# Editing a nanobody against an archaeal DUF4258 protein

The target was a DUF4258 domain-containing protein from Candidatus Woesearchaeota archaeon.

Target sequence: MEIIFTIHAELRLKRRKILPEEVMDAVKYPEKTIKKQGKYYYQKKLNRGMIEIVCEKTENSLNIITVYWL

Starting nanobody, numbered sequentially rather than by an antibody scheme: QVQLVESVGGLVQPGDSLRLSCAASGPIPDGNPMAWFRQVPGKEREFVSHIFWLGMTVYADSVEGRFTISRDSAKRTVYLQMNTLAPEDTAAYYCAAIKSSRYSFRAPSSYASWGQGTLVTVSS

Predicted structure:
């Protein structure tokens, strides 16, 4: 499973002060996973708050759409 | 056609530091994501570090805290500062450039351009 970044996702990470490593960890070891309308929502608790990662999943890839604080 | 040229590596002792540079030329934007990989003969290329479009950085667990990737975008040059070198860091080091708007930074297949590699040897 390849985890795919774009410059759009990178902009979200930088603007919202979320680290790429935290995204990688959240999609590999989420505390909660929600599937809704063809998208996957991964939630992960960090020491400074909770994040949610929104992804599209294909057979071979997990495409990062956005990430934000809850 | 993007060309990447690494600096000369070297032979060093355990605990030493070494700084590699990689100069890019050709049709490549300033700030283009870049990475360092390394390869021990007979093994697959191993991810070392990546610098993203907006300057965020990531590292392989084995080098985090010891290695630093940085960039001088005005000179289209990426650097790898390697501190506290150990024999396990002995490898050919390659710089690489992303050319796609969608990429997996740990995967060699996401990189379109590669340097020829430079040997770093840490004696035991």
């Amino acid at each position: 499973m390849e985890i795919i970044f774009t410059i759009h996702a990178e902009l979200r990470l930088k603007r919202r002060k979320i680290l790429p490593e935290e995204v990688m960890d959240a999609v590999k070891y989420p505390e909660k996973t929600i599937k809704k309308q063809g998208k996957y929502y991964y939630q992960k608790k960090l020491n400074r708050g909770m994040i949610e990662i929104v992804c599209e999943k294909t057979e071979n890839s997990l495409n990062i759409i956005t990430v934000y604080w809850l | 056609q993007v060309q990447l040229v690494e600096s000369v590596g070297g032979l060093v002792q355990p605990g030493d530091s070494l700084r590699l540079s990689c100069a890019a030329s050709g049709p490549i934007p300033d700030g283009n994501p870049m990475a360092w990989f390394r390869q021990v003969p007979g093994k697959e290329r191993e991810f070392v570090s990546h610098i993203f479009w907006l300057g965020m950085t990531v590292y392989a667990d084995s080098v985090e805290g010891r290695f630093t990737i940085s960039r001088d975008s005005a000179k289209r040059t990426v650097y790898l500062q390697m501190n506290t070198l150990a024999p396990e860091d002995t490898a050919a080091y390659y710089c690489a450039a992303i050319k796609s708007s969608r990429y997996s930074f740990r995967a060699p297949s996401s990189y379109a351009s590669w340097g020829q590699g430079t040997l770093v040897t840490v004696s035991s």

All structures and binding effects here are model predictions, and experiments might show otherwise.

## Round 1

The starting nanobody, the first parent sequence, received L to F at position 54, T to N at 57 and Y to R at 103. In CDR2, L54 had packed against target E10, L11 and K14, while T57 grazed E21. In CDR3, Y103 had lain against target F5, their backbones hydrogen-bonded.

The variant was predicted to bind far less strongly than the parent sequence. It had no reliable docking arrangement, and no single edit could be blamed.

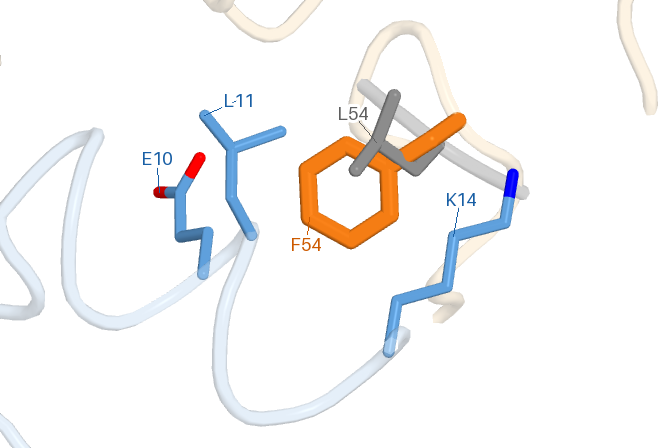
L to F at position 54, with the old side chain gray, the new one orange and target E10, L11 and K14 blue. Here and below, any dashes link polar atoms that lie close in one sampled model; only those that persist from model to model count as bonds in the text.

## Round 2

The edit was S to K at position 104 in CDR3. The serine had touched target E2 and hydrogen-bonded to the backbone of I3.

Predicted affinity sank far below the parent's, and the binding position became uncertain. Despite the nearby glutamate, a long lysine probably could not replace a small hydrogen-bonding residue against this strand.

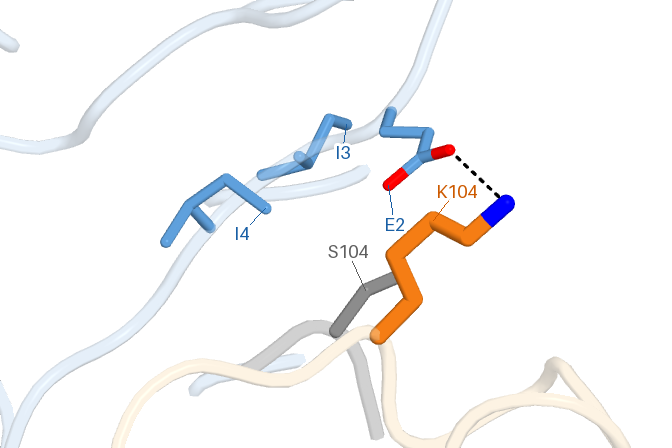
S to K at position 104, beside target E2, I3 and I4.

## Round 3

The edits were W to L at position 53, Y to D at 103 and F to H at 105. W53 had contacted target I7 and made a backbone hydrogen bond to E10. Y103 had rested on target F5, and F105 on F5 and M24.

Computed affinity moved sharply downward, and no convincing complex emerged. Replacing these aromatics with smaller or more polar residues may have removed too much hydrophobic packing.

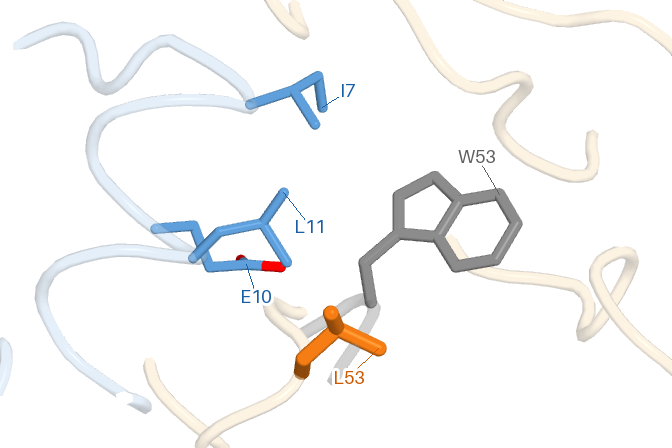
W to L at position 53, beside target I7, E10 and L11.

## Round 4

This round combined L to I at position 54, V to N at 58 and F to Y at 105. L54 had met target E10, L11 and K14, V58 had met P20 and E21, and F105 had covered F5 and M24.

Of the two, the parent sequence was by far the better predicted binder. The variant could not be placed with confidence, leaving the cause unresolved.

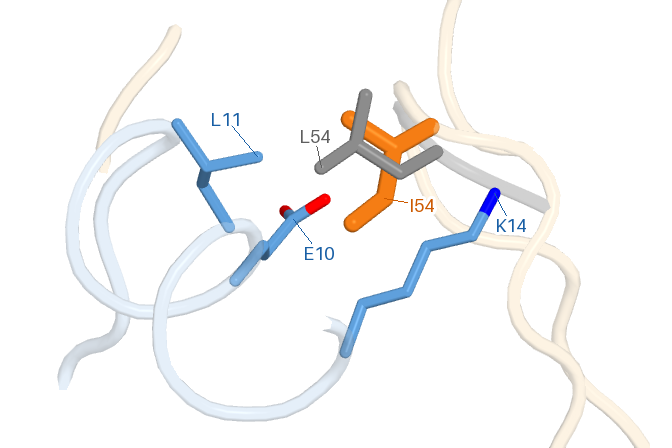
L to I at position 54, beside target E10, L11 and K14.

## Round 5

The edit was L to W at position 54. Besides packing on the target helix, the leucine had made backbone hydrogen bonds to E10 and K14.

The variant was a weaker binder in the model, with no dependable pose. With the backbone held so near the helix, tryptophan probably lacked room.

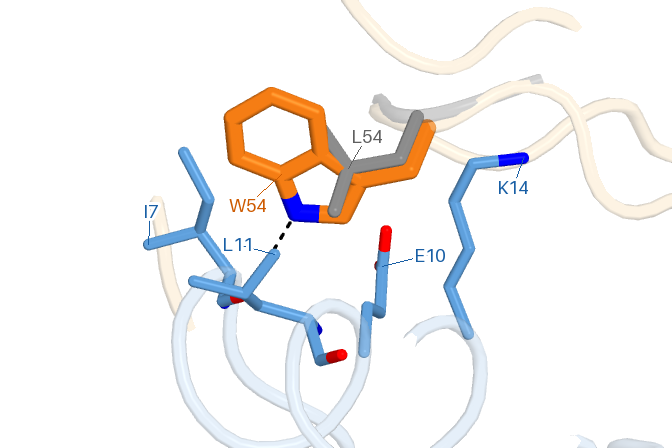
L to W at position 54, beside target I7, E10, L11 and K14.

## Round 6

The edits were L to F at position 54, S to G at 101 and F to S at 105. L54 had leaned on target E10, L11 and K14, S101 had brushed F5, T6 and I7, and F105 had contacted F5 and M24.

The variant was expected to bind much less strongly, and its placement was unclear. Crowding at 54, a looser CDR3 or the missing ring at 105 could each have contributed.

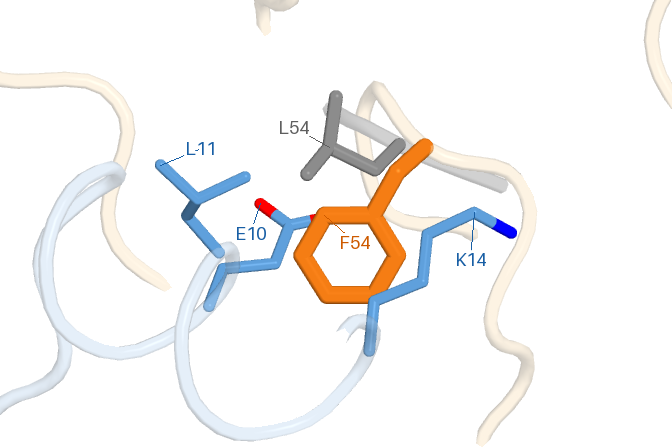
L to F at position 54, overlaid on the parent's pose beside target E10, L11 and K14.

## Round 7

The edits were N to W at position 32 in CDR1, M to F at 56 in CDR2 and F to Y at 105. N32 had made no lasting target contact. M56 had packed against target E10, L13, K14 and P20, and F105 against F5 and M24.

Predicted affinity rose, and this variant became the parent sequence. F56 kept the methionine's partners and added target L19, Y105 kept F5 and M24, and W32 had no stable partner. A rigid ring at 56 may have filled the largely hydrophobic patch better, though that edit was not tested alone.

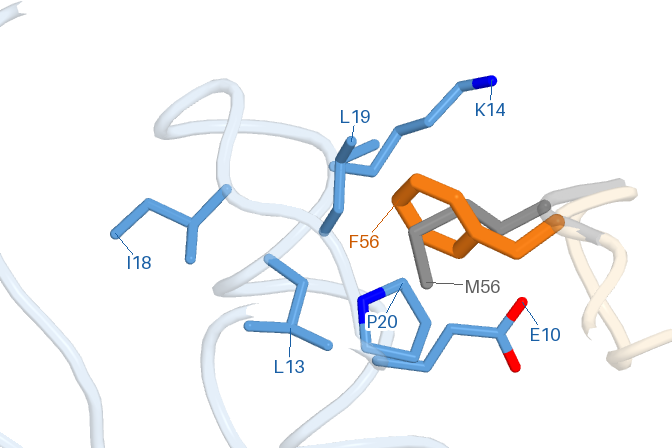
M to F at position 56, beside target E10, L13, K14, I18, L19 and P20.

## Round 8

This round combined G to N at position 31, L to A at 54 and S to D at 101. G31 had lacked a regular partner. L54 had packed on target E10, L11 and K14, with a backbone hydrogen bond to E10, and S101 had skimmed F5, T6 and I7.

Modelled affinity moved upward, and all three edits were carried forward. A54 gave up target L11 but made backbone hydrogen bonds to both E10 and K14. D101 packed on target I7 and bonded to it backbone to backbone, while N31 found no consistent partner.

Elsewhere, binder W32 and P33 reached I7, and F56 lost E10. Y103 traded its packing on F5 for a hydrogen bond to E10. The smaller alanine may have let the loops settle differently, but credit belonged to the edits jointly.

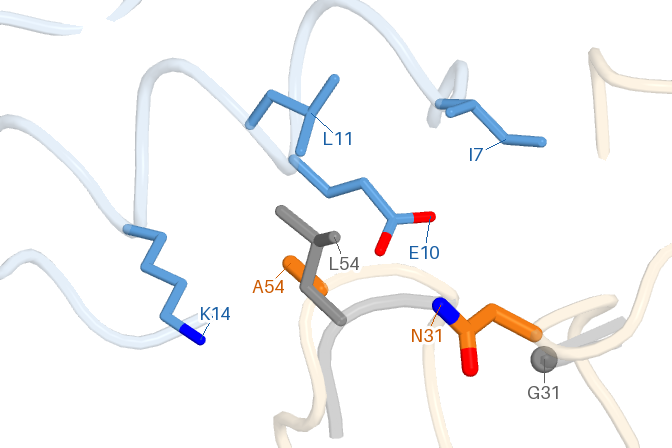
L to A at position 54 and G to N at 31, with target I7, E10, L11 and K14.

## Round 9

The edits were F to L at position 56, T to I at 57 and Y to D at 103. F56 had covered target L13, K14, L19 and P20, and T57 had no persistent contact. Y103 had hydrogen-bonded to target E10 and the F5 backbone.

The parent sequence was much the better computed binder, and the variant lacked a credible pose. Aspartate at 103 might have been repelled by E10, and leucine might have underfilled the patch at 56.

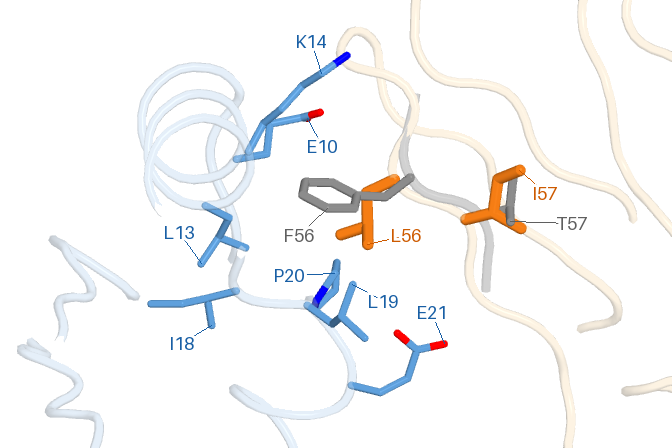
F to L at position 56 and T to I at 57, overlaid on the parent's pose near target E10, L13, K14, L19, P20 and E21.

## Round 10

The edits were V to R at position 58, R to I at 102 and Y to V at 105. V58 had touched target E21. R102 had lain along target I4 and T6 and hydrogen-bonded to N63, while Y105 covered F5 and M24.

The variant was a far weaker predicted binder, with no settled position on the target. Isoleucine's side chain cannot hydrogen-bond and valine offers little of a ring's surface, so either may have mattered.

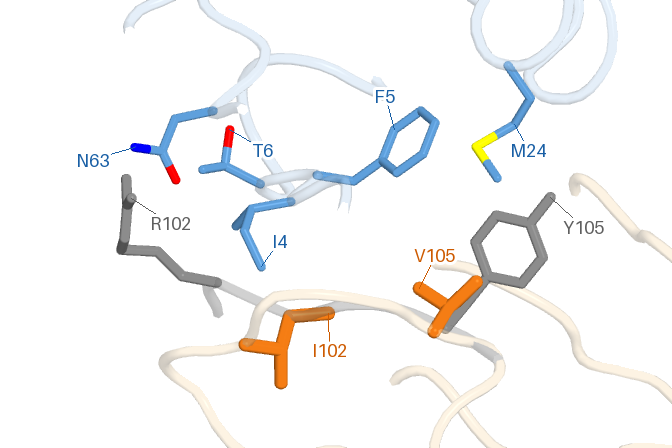
R to I at position 102 and Y to V at 105, overlaid on the parent's pose near target I4, F5, T6, M24 and N63.

## Round 11

The edit was V to L at position 58, where valine had packed against target E21.

The variant was predicted to bind less strongly than the parent sequence. L58 reached target P20 and M24 as well as E21, and binder E64 was no longer near the like charge of E21. However, binder S104 lost its hydrogen bond to target I3. The longer side chain may have nudged the nanobody, costing more than the extra packing returned.

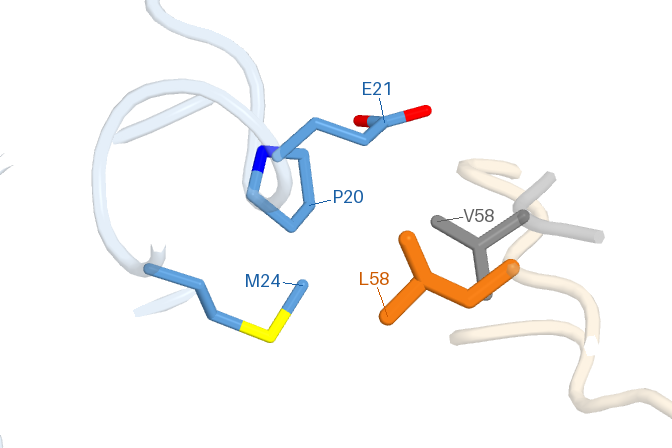
V to L at position 58, beside target P20, E21 and M24.

## Round 12

The edit was W to Y at position 53. The tryptophan had rested on target I7, with a backbone hydrogen bond to E10.

Computed affinity climbed, and the variant became the parent sequence. Y53 preserved both interactions and also packed against target L11. The smaller ring probably fitted this hydrophobic face of the helix better.

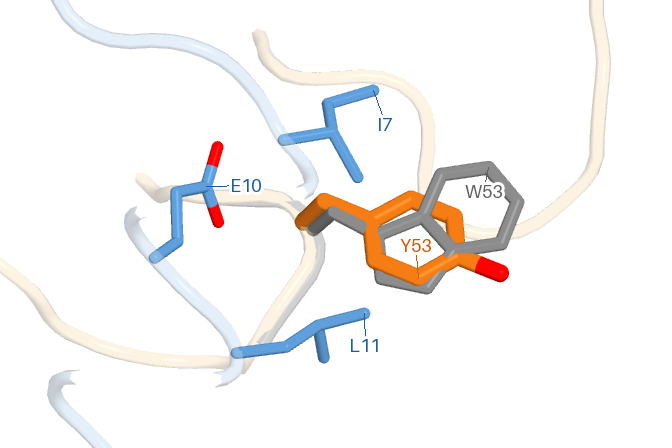
W to Y at position 53, beside target I7, E10 and L11.

## Round 13

The edits were V to L at position 58, Y to F at 105 and A to S at 107 in CDR3. V58 had contacted target E21, Y105 had covered F5 and M24, and A107 had grazed E2.

Predicted affinity moved downward. L58 added target M24, F105 kept the tyrosine's partners, and S107 hydrogen-bonded to E2. As in round 11, binder E64 left E21 and S104 lost its bond to I3, making leucine the likeliest cause.

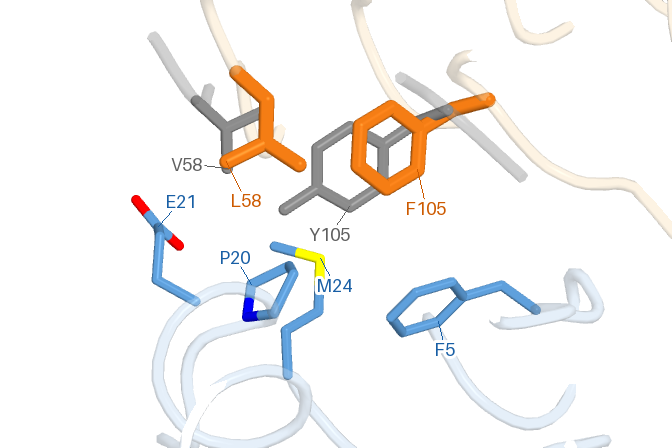
Y to F at position 105 and V to L at 58, beside target F5, P20, E21 and M24.

## Round 14

The edit was Y to R at position 105, whose ring had lain on target F5 and M24.

The parent sequence was the better modelled binder by a wide margin, and the variant docked unreliably. A flexible, charged side chain was probably a poor match for these nonpolar residues.

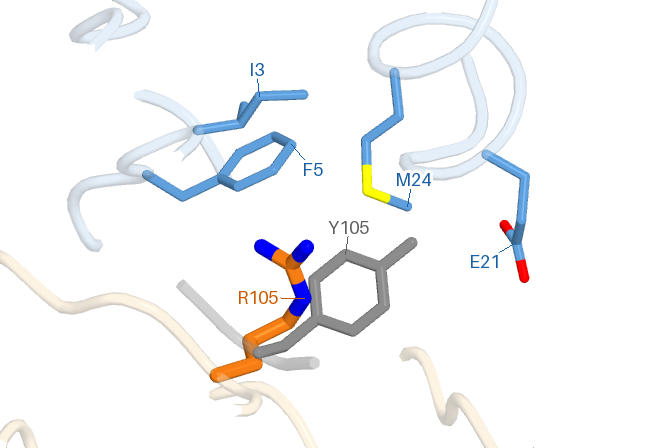
Y to R at position 105, beside target I3, F5, E21 and M24.

## Round 15

The edits were I to A at position 98 in CDR3, Y to F at 105 and A to S at 107. I98 had no sustained target contact, Y105 had packed on target F5 and M24, and A107 had just reached E2.

The variant was predicted to be about equally effective, so the parent sequence stayed. A98 likewise lacked a partner, F105 kept F5 and M24, and S107 hydrogen-bonded to E2. Unless effects cancelled, neither that new bond nor the tyrosine hydroxyl counted for much.

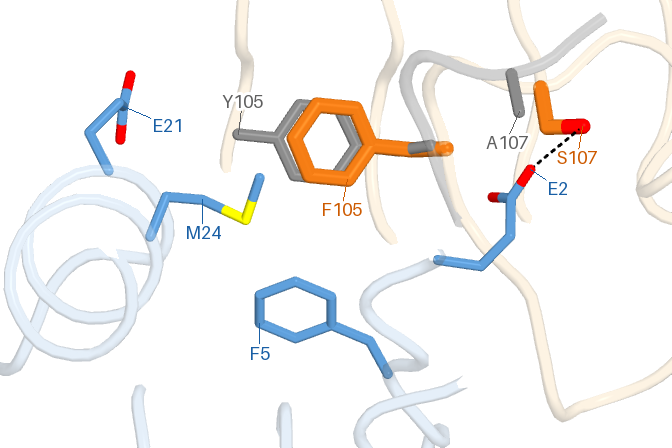
Y to F at position 105 and A to S at 107, beside target E2, F5, E21 and M24.

## Round 16

The edits were S to M at position 104, Y to D at 105 and S to D at 109. S104 had touched target E2 and bonded to the I3 backbone, Y105 had covered F5 and M24, and S109 had brushed E2.

The variant was expected to bind far less strongly, and no trustworthy pose was found. Bulk at 104, charge on the hydrophobic patch and repulsion from E2 were all plausible causes.

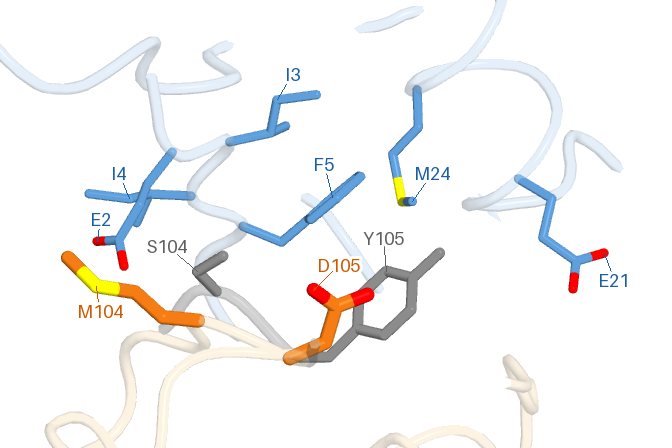
S to M at position 104 and Y to D at 105, beside target E2, I3, I4, F5, E21 and M24.

## The resulting design

The best design came from round 12 and carried N31, W32, Y53, A54, F56, D101 and Y105. It was predicted to bind far better than the starting nanobody, with moderate confidence in its interface.

Final sequence: QVQLVESVGGLVQPGDSLRLSCAASGPIPDNWPMAWFRQVPGKEREFVSHIFYAGFTVYADSVEGRFTISRDSAKRTVYLQMNTLAPEDTAAYYCAAIKSDRYSYRAPSSYASWGQGTLVTVSS

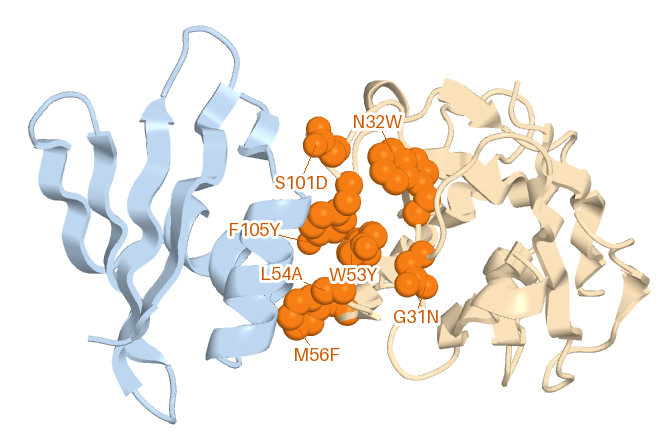
The whole final complex, with the target pale blue, the binder pale orange and side chains that differ from the start as orange spheres.

## What the target wanted

The predictions favored aromatic binder residues on the target's hydrophobic patches: F52 on F5 and P20, Y53 on I7 and L11, F56 on L13, L19 and P20, and tyrosine or phenylalanine at 105 on F5 and M24. Binder W32 and P33 also covered I7. Small side chains appeared to suit the tight spots, with alanine at 54, valine at 58 and serine at 104.

Hydrogen bonds ran from binder D101, Y103 and S104 to the target backbone at I7, F5 and I3, from Y103 to E10, and from R102 to N63. The predictions favored preserving this CDR3 network, and avoiding tryptophan at 54, leucine at 58, lysine at 104 and charge at 105. Support for Y53 came from an isolated edit, whereas the other retained edits were supported only in combination.